# Substitutions in a minibinder against dTDP-4-dehydrorhamnose 3,5-epimerase

The target is a bacterial dTDP-4-dehydrorhamnose 3,5-epimerase.

Target sequence: MRLVPTPLPGLIQVEADPHQDTRGQFARVYCRDSFLAAGVDFQPVQVNLSTNTAVHTLRGLHYQAGEFAEEKLVRCVAGRVWDVAVDLRHGPTRGKWHAVELDAGRMNGIYIPKGFAHGFLSLTPGAVVQYMMAPAYIPGHGRGIAWNDPDLAISWPARPAVISEADAALPPFASLT

Starting binder sequence: SLDDYSDEEIEEVLLVMFEHAKDDPEKAAIGFRFMRKAIDDERFGKYYEKAYARYEKRKKERQ

In silico complex, binder last:
């Protein structure tokens, strides 16, 4: 696997190196030593899945606040999603975002450090997203930002067909301190 | 020490990281350490942005 830097410091695209044969593909999709070589001590303690029945299902933008801030490696394990991370850190890249298409056939991922909000729009029906995370997801400490915030100006590839009531009601980026 | 690098050296090391992260991780290794500093430090964050802009310009010129 290869770690590919993005325009946002510490946000890292993770490229797989699949070995193809008549059975399909095999690839290393997480390796602690590969992250350590990039100066990132990423040790996931929880793995979660979301299933996204309809195409253009939107989730996000989500983060955990304060001492519960999380880092995660996100991958699409069935179908494709347009995955976006928004920099919430206090610094020159605050409010900037970076997006990548996550594709089950490519086995690629995105490592999202602490201080980002995360979301995606599914591009195929039945998309399954995997989250390898540290610390664990903590119910009640989730926070969010409106997916369509005009200050973030995220260039979503399509309008959402499905979004939860909770995600549709998330506060604007300007309300963050 | 990474703190002993000049501003121009920091930018060049980050540019090498962007150019070689896929094909030569050992050559990119010092740049990744400066990328980590860029997370919390405005000086390194500024040169990260400049290095990325130079990388993108070179990439376009090769196409």
């Amino acid at each position: 696997m290869r770690l590919v830097p993005t325009p946002l410091p510490g946000l890292i695209q993770v490229e797989a190196d699949p070995h193809q044969d008549t059975r399909g593909q095999f690839a290393r999709v997480y390796c602690r030593d590969s992250f350590l070589a990039a100066g990132v001590d990423f040790q996931p303690v929880q793995v979660n899945l979301s299933t996204n029945t309809a195409v253009h299902t939107l989730r996000g933008l989500h983060y955990q606040a304060g001492e519960f801030a999380e880092e995660k490696l996100v991958r699409c394990v069935a179908g494709r999603v347009w995955d976006v991370a928004v920099d919430l850190r206090h610094g020159p890249t605050r409010g900037k975002w970076h997006a990548v298409e996550l594709d089950a056939g490519r086995m690629n991922g995105i490592y999202i450090p602490k201080g980002f909000a995360h979301g995606f729009l599914s591009l195929t029906p039945g998309a399954v997203v995997q989250y390898m995370m540290a610390p664990a997801y903590i119910p009640g400490h989730g926070r969010g930002i409106a997916w369509n915030d005009p200050d973030l100006a995220i260039s979503w590839p399509a309008r959402p067909a499905v979004i939860s009531e909770a995600d549709a009601a998330l506060p604007p980026f300007a309300s963050l301190t | 020490s990474l703190d002993d690098y000049s501003d121009e050296e920091i930018e060049e090391v980050l540019l090498v990281m962007f150019e070689h992260a896929k094909d030569d991780p050992e050559k990119a290794a010092i740049g990744f350490r400066f990328m980590r500093k860029a997370i919390d430090d405005e000086r390194f964050g500024k040169y990260y942005e400049k290095a990325y802009a130079r990388y993108e310009k070179r990439k376009k010129e090769r196409q």

All structures and outcomes here are computed predictions, not measurements.

## 1. K22R+Y52W

Binder Lys22 touches target Val4 and makes a backbone hydrogen bond to target Arg2, while binder Tyr52 rests on target Pro7. If the starting design acquires K22R+Y52W, which way does binding move?

Result: Upward, the prediction says, and this variant becomes the current lead. In the binder's loop, Arg22 contacts target Arg2 and Val4 and forms a salt bridge with Glu15. In helix 3, Trp52 spans target Pro5, Thr6 and Pro7. Either the charge pair or the broader ring could explain the gain.

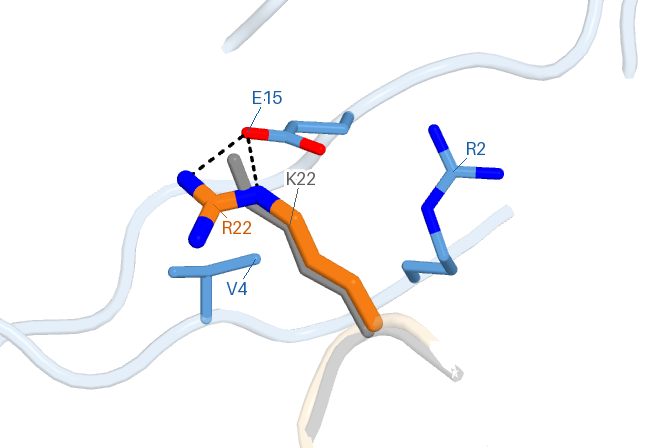
K22R, with the old side chain gray, the new one orange, and target Arg2, Val4 and Glu15 blue. Each close-up shows one of several predicted models, with close polar atoms joined by dashes; the text goes by what most predictions agree on, which may be fewer bonds.

## 2. D23E+I39E

Binder Asp23 has no stable target contact, and Ile39, in helix 2, lies against target Pro9. Is D23E+I39E likely to make the binder stickier?

Result: No, it is predicted to be less sticky. Neither glutamate settles on the target, and binder Met35 leaves target Gly10. Lost nonpolar packing may contribute, but neither substitution is tested alone.

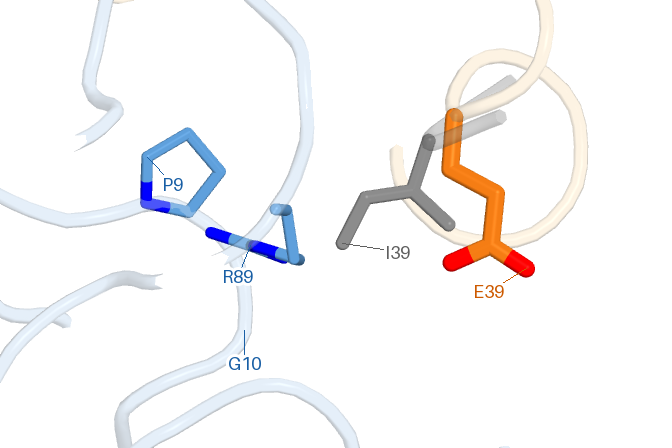
I39E beside target Pro9, Gly10 and Arg89.

## 3. E49I

Glu49, in the binder's helix 3, only grazes target Pro92 and Thr93. How does E49I affect recognition of the target?

Result: Predicted recognition improves, and the substitution is kept. Ile49 packs against both residues. A branched hydrocarbon probably suits the proline ring and threonine methyl group better than a carboxylate, which prefers water.

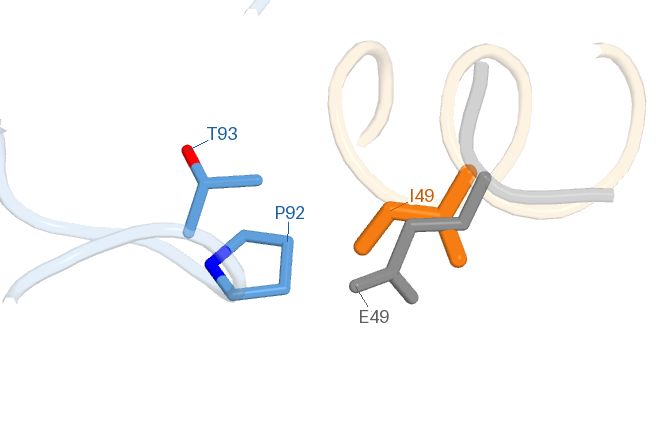
E49I beside target Pro92 and Thr93.

## 4. I39E+W52Y

Binder Ile39 touches target Pro9, and binder Trp52 covers target Pro5 through Pro7. What should I39E+W52Y do to binding strength, if anything?

Result: Essentially nothing is expected to change, so the current lead stays. This time Glu39 contacts target Pro9 and Gly10 and forms a salt bridge with Arg89, while Tyr52 reaches only target Pro7. The effects may cancel, or both may be small.

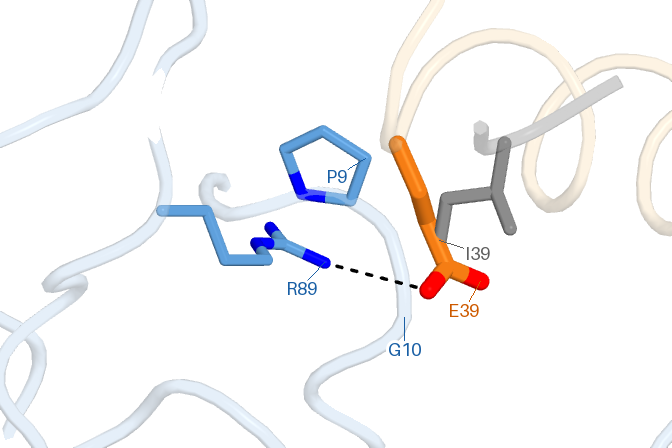
I39E with target Pro9, Gly10 and Arg89.

## 5. F32Y+Y48W

Binder Phe32, in helix 2, sits among target Leu3, Ile12 and Ala38. Binder Tyr48, in helix 3, lies along target Pro7, Leu8 and Pro9 and hydrogen-bonds to the Thr6 backbone. Does F32Y+Y48W give a better, worse or equivalent binder?

Result: A worse binder, as modelled. Tyr32 hydrogen-bonds to the target's Leu3 backbone but leaves Ile12. Trp48 hydrogen-bonds to the target backbone at Thr6 and Pro7, while binder Met35 loses target Pro9. The added hydrogen bonds apparently fail to repay the disturbed packing.

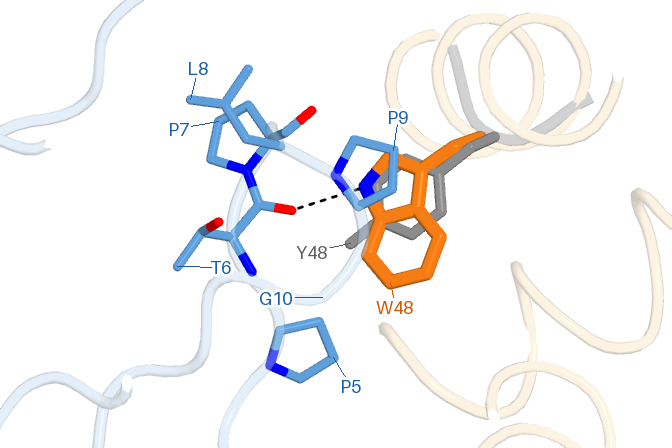
Y48W against target Pro5 through Gly10.

## 6. H20N+E42D

Binder His20, in helix 1, and Glu42, in helix 3, make no lasting target contact. Which way would H20N+E42D move binding?

Result: Predicted binding stays flat, and the variant is set aside. Neither new residue engages the target, which probably explains the indifference.

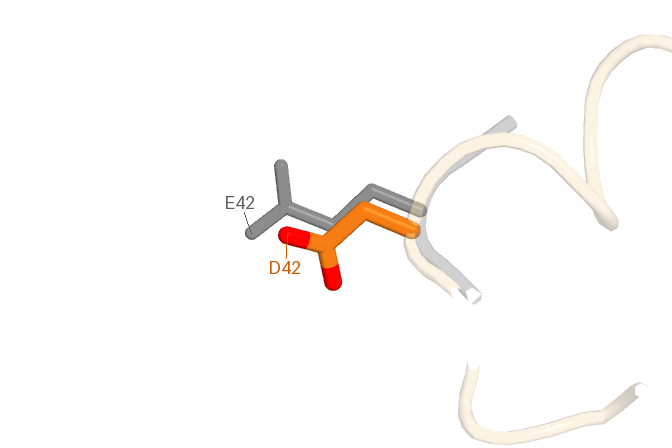
E42D, with no target residue near enough to draw.

## 7. Y48K

Binder Tyr48 offers its ring to target Pro7 through Pro9 and a hydrogen bond to Thr6. Is Y48K likely to make the binder stickier?

Result: No, it is predicted to be far less sticky. No reliable bound arrangement emerges, so the new contacts are unknown. A flexible, charged lysine is presumably a poor replacement for a flat ring on this nonpolar loop.

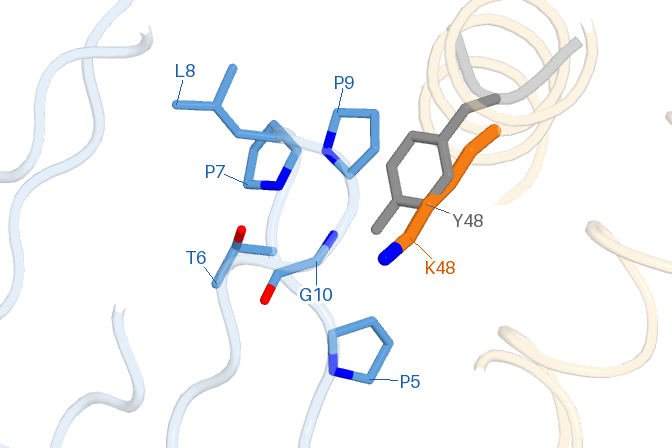
Y48K overlaid on the earlier pose, with target Pro5 through Gly10.

## 8. M17D+Y48S

Binder Met17, in helix 1, touches target Pro5, and binder Tyr48 follows the target loop from Thr6 to Pro9. What does M17D+Y48S mean for recognition?

Result: Computed recognition suffers greatly, and the binder cannot be placed with confidence. Aspartate would bring charge to a proline contact, and serine is probably too short to stand in for tyrosine. Their separate costs are unknown.

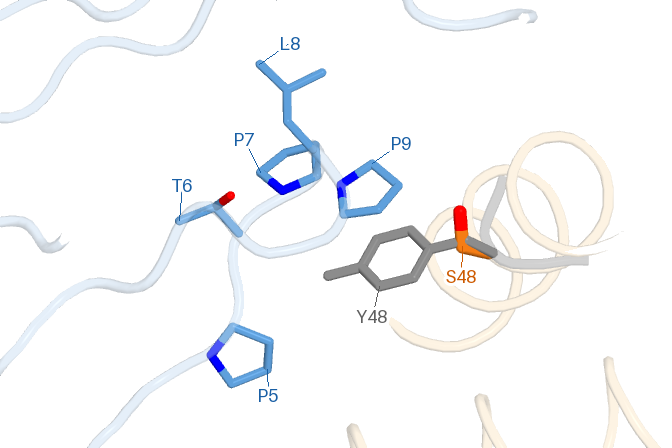
Y48S overlaid on the earlier pose, with target Pro5 through Pro9.

## 9. F32I+Y48R

Binder Phe32 meets target Leu3, Ile12 and Ala38, while binder Tyr48 holds target Thr6 through Pro9. What would F32I+Y48R do to binding strength?

Result: It is expected to weaken it sharply. Again, no trustworthy complex is predicted. Both aromatic rings are gone, and Y48K suggests that a positive side chain at position 48 could be damaging enough alone.

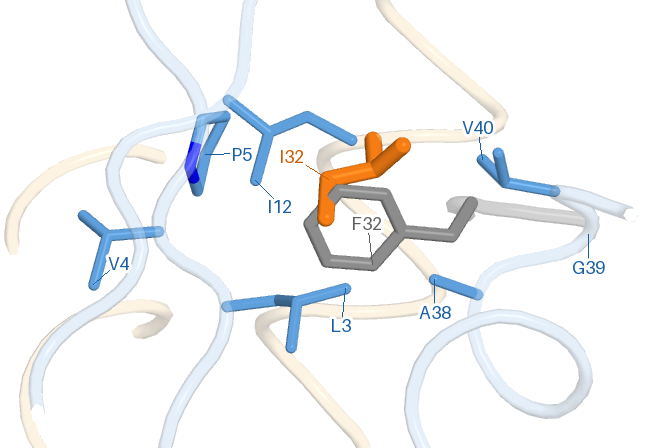
F32I near target Leu3, Pro5, Ile12 and Ala38.

## 10. R33Y

Binder Arg33, in helix 2, hydrogen-bonds to the target's Ala37 backbone and touches Gly39. Is the R33Y variant better, worse or equivalent?

Result: Worse, by prediction. Tyr33 finds no steady partner, binder Phe32 loses target Ile12, and binder Trp52 loses target Pro5. The stiffer ring may be unable to reach where arginine does.

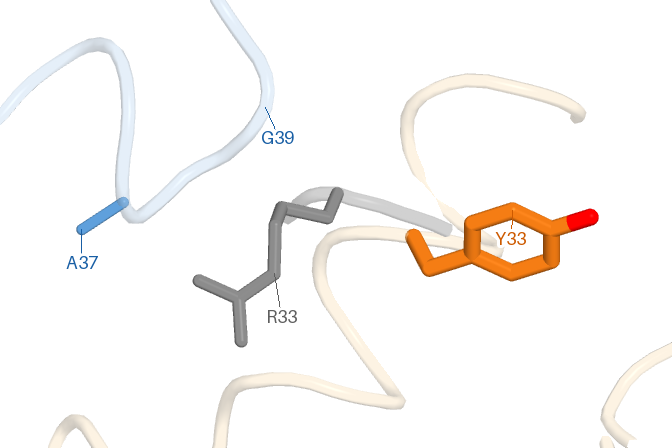
R33Y beside target Ala37 and Gly39.

## 11. R36S+I39Y

In the binder's helix 2, Arg36 rests on target Gly39 and Ile39 on target Pro9. If the current lead acquires R36S+I39Y, where does binding go?

Result: Steeply downward in the prediction. Ser36 keeps target Gly39 and hydrogen-bonds to its backbone, while Tyr39 trades target Pro9 for Arg89. A bulky ring may fit poorly beside that proline, although shortening residue 36 could also matter.

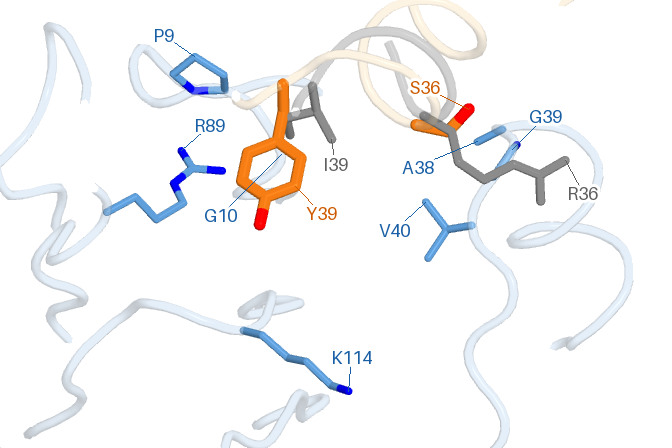
R36S+I39Y near target Pro9, Gly39 and Arg89.

## 12. A29W+F32E

Binder Ala29, in helix 2, touches target Ala38, and binder Phe32 contacts target Leu3, Ile12 and Ala38. Should A29W+F32E make the binder stickier?

Result: No, the modelled binder is less sticky. Trp29 spreads over target Leu3, Pro5, Ile12, Ala37 and Ala38 and hydrogen-bonds to the Leu3 backbone, but Glu32 merely brushes the surface. Putting charge beside this hydrophobic patch may cost more than the tryptophan recovers.

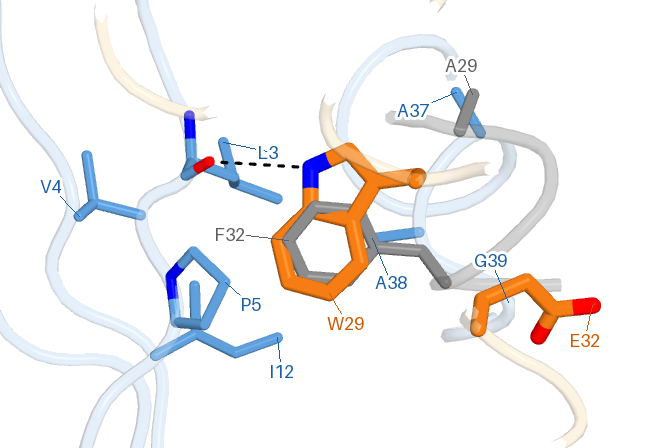
A29W+F32E near target Leu3, Pro5, Ile12 and Ala38.

## 13. M17F+G45A

Binder Met17 lies on target Pro5, and Gly45, in helix 3, scarcely reaches target Pro92. How does M17F+G45A affect recognition?

Result: Predicted recognition improves, and both substitutions join the current lead. Phe17 keeps target Pro5, Ala45 packs against target Pro92, and binder Met35 gains target Ile12. Aromatic rings pair well with proline, and alanine adds a methyl group while favoring a helix, so either could help.

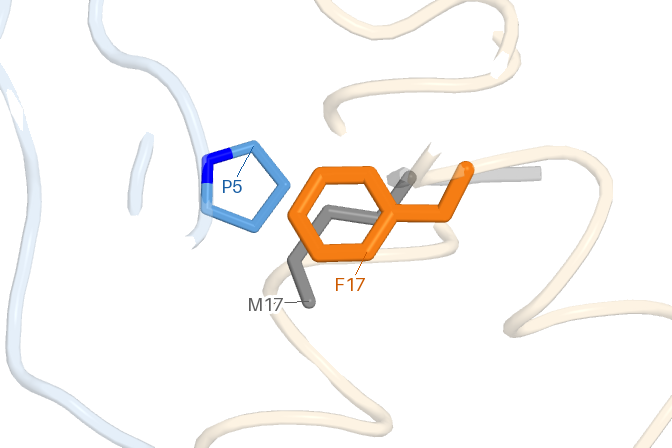
M17F beside target Pro5.

## 14. F17D+A21Q

Binder Phe17 and the loop residue Ala21 both touch target Pro5. What, if anything, should F17D+A21Q do to binding strength?

Result: It is predicted to weaken it greatly. Asp17 disengages, Gln21 only skims target Arg2 through Val4, and binder Arg22 loses its packing on target Arg2, Val4 and Glu15. Removing the nonpolar cover from the proline plausibly loosens the adjoining binder loop too.

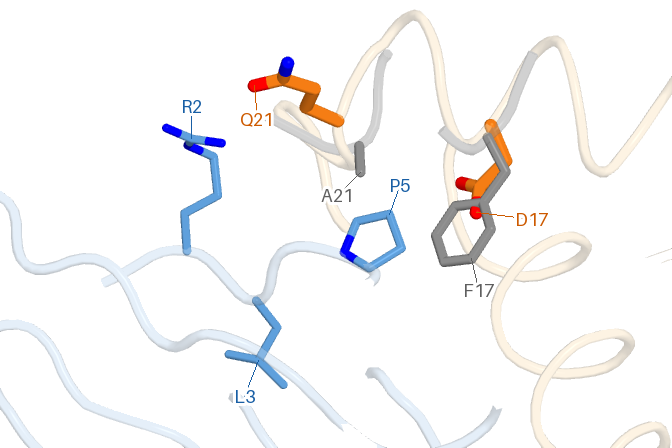
F17D+A21Q near target Arg2, Leu3 and Pro5.

## 15. I39F

Binder Ile39 sits against target Pro9. Does I39F make a better, worse or equivalent binder?

Result: A far worse one, as computed. Phe39 touches target Gly10 instead, binder Arg36 loses its hydrogen bond to the target's Ala38 backbone, and binder Arg22 packs less fully. Since phenylalanine is also hydrophobic, size and shape are the likely problem, consistent with the Tyr39 variant.

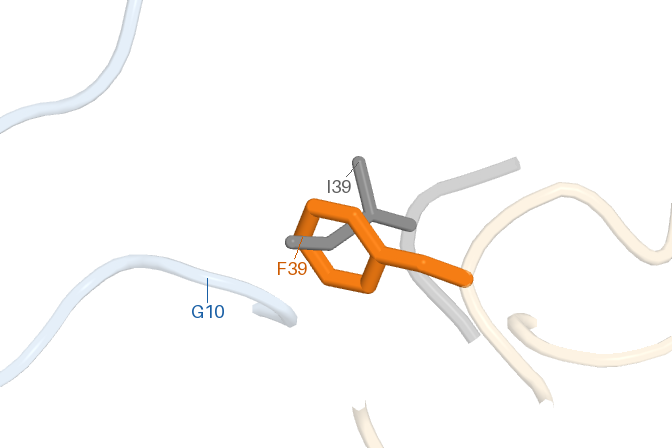
I39F near target Gly10, with the old binder overlaid on the new pose.

## 16. W52Y

Binder Trp52 covers target Pro5, Thr6 and Pro7. In which direction would W52Y alone move binding?

Result: Neither, in the prediction, and the current lead keeps tryptophan. Tyr52 still contacts target Thr6 and Pro7, so either ring seems adequate. This suggests that K22R supplies most of the first variant's gain, though the surrounding design now differs.

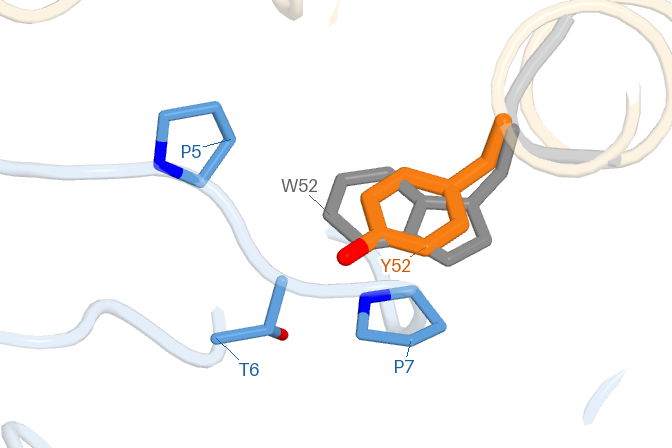
W52Y beside target Pro5, Thr6 and Pro7.

## 17. Y48F

Binder Tyr48 packs along target Pro7 through Pro9 and hydrogen-bonds to the Thr6 backbone. Is Y48F likely to make the binder stickier?

Result: No, it is predicted to be much less sticky. Phe48 still lies along target Thr6 through Pro9, but the hydrogen bond is gone. Only the hydroxyl has been removed, which points to that bond as a key anchor that packing cannot replace.

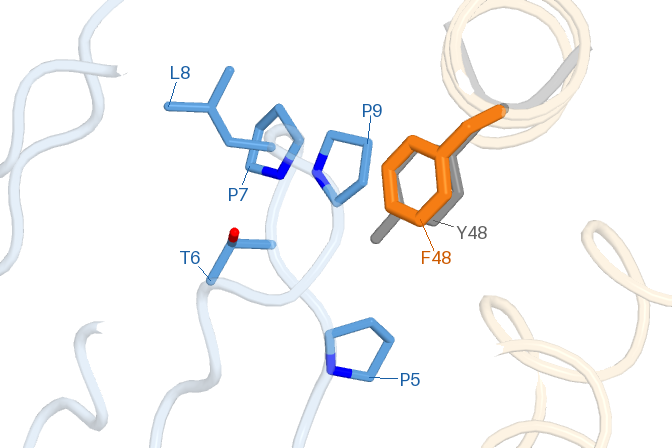
Y48F against target Pro5 through Pro9.

## 18. A21L+R22S

Binder Ala21 touches target Pro5, while binder Arg22 contacts target Arg2 and Val4 and pairs with Glu15. What effect does A21L+R22S have on recognition?

Result: Modelled recognition suffers. Leu21 reaches target Val4 as well as Pro5, but Ser22 hardly meets target Arg2, and the salt bridge disappears. Losing arginine's reach and charge probably outweighs the extra leucine contact.

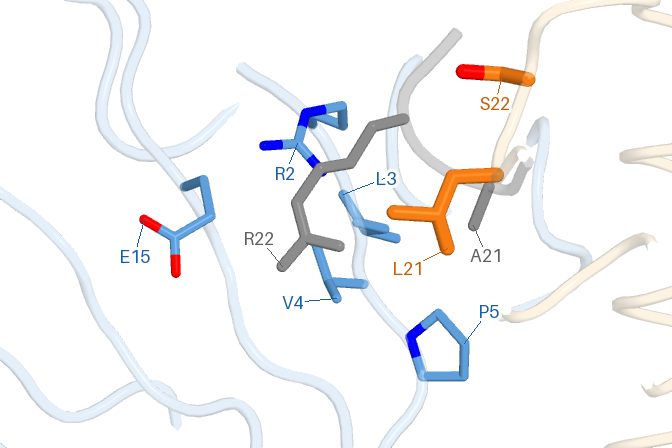
A21L+R22S near target Arg2 through Pro5 and Glu15.

## 19. Y48T

Binder Tyr48 engages target Thr6 through Pro9 with its ring and hydroxyl. Is the Y48T variant better, worse or equivalent?

Result: Far worse, by prediction. The binder shifts, and Thr48 lands on target Gly126 and Val128. Threonine has a hydroxyl, but presumably lacks the length and flat surface to hold the original site.

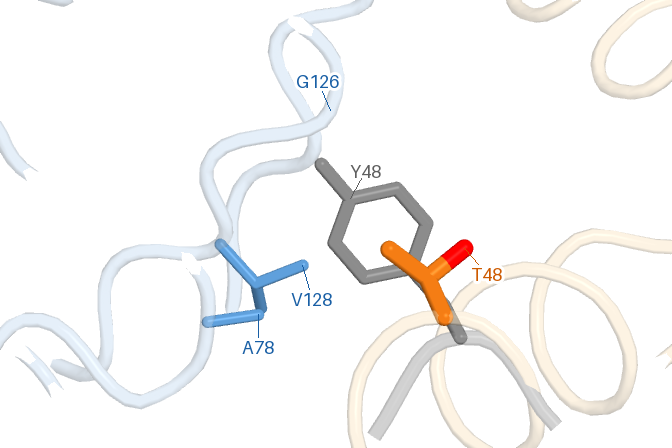
Y48T near target Ala78, Gly126 and Val128, with the old binder overlaid on the new pose.

## The best design and what the target favors

The best design carries M17F+K22R+G45A+E49I+Y52W. It is predicted to bind far better than the starting design, with a confidently modelled interface.

Final binder sequence: SLDDYSDEEIEEVLLVFFEHARDDPEKAAIGFRFMRKAIDDERFAKYYIKAWARYEKRKKERQ

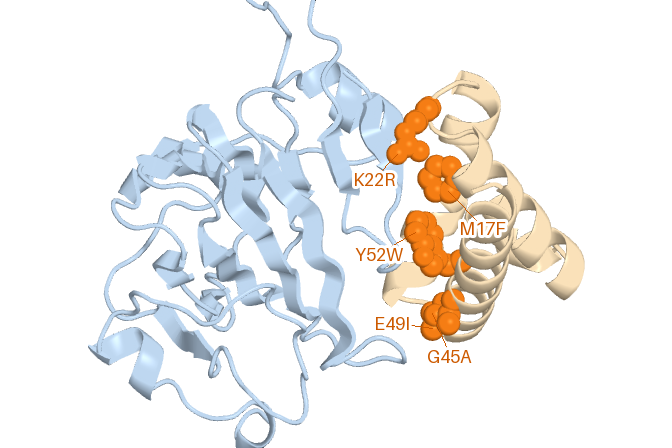
The final complex, with the target pale blue, the binder pale orange, and side chains that differ from the start as orange spheres.

The predictions favor a binder that covers the target's proline-rich stretch from Pro5 to Pro9 with well-fitted, largely nonpolar side chains. Binder Tyr48 is central, supplying both a ring and a hydrogen bond to the target's Thr6 backbone. Every variant that replaces it fares worse.

Around that anchor, the favored binder has nonpolar residues at 17 and 21 against target Pro5, tryptophan or tyrosine at 52, and Phe32 by target Leu3. Isoleucine suits position 49 against target Pro92 and Thr93, with alanine at 45 alongside. Arginine appears useful at 22, where it pairs with target Glu15, and is preferred to tyrosine at 33.

The predictions argue against aromatic bulk at binder position 39, where isoleucine fits and glutamate brings no gain. They also disfavor acidic residues at 17 and 32, although that evidence comes only from paired substitutions.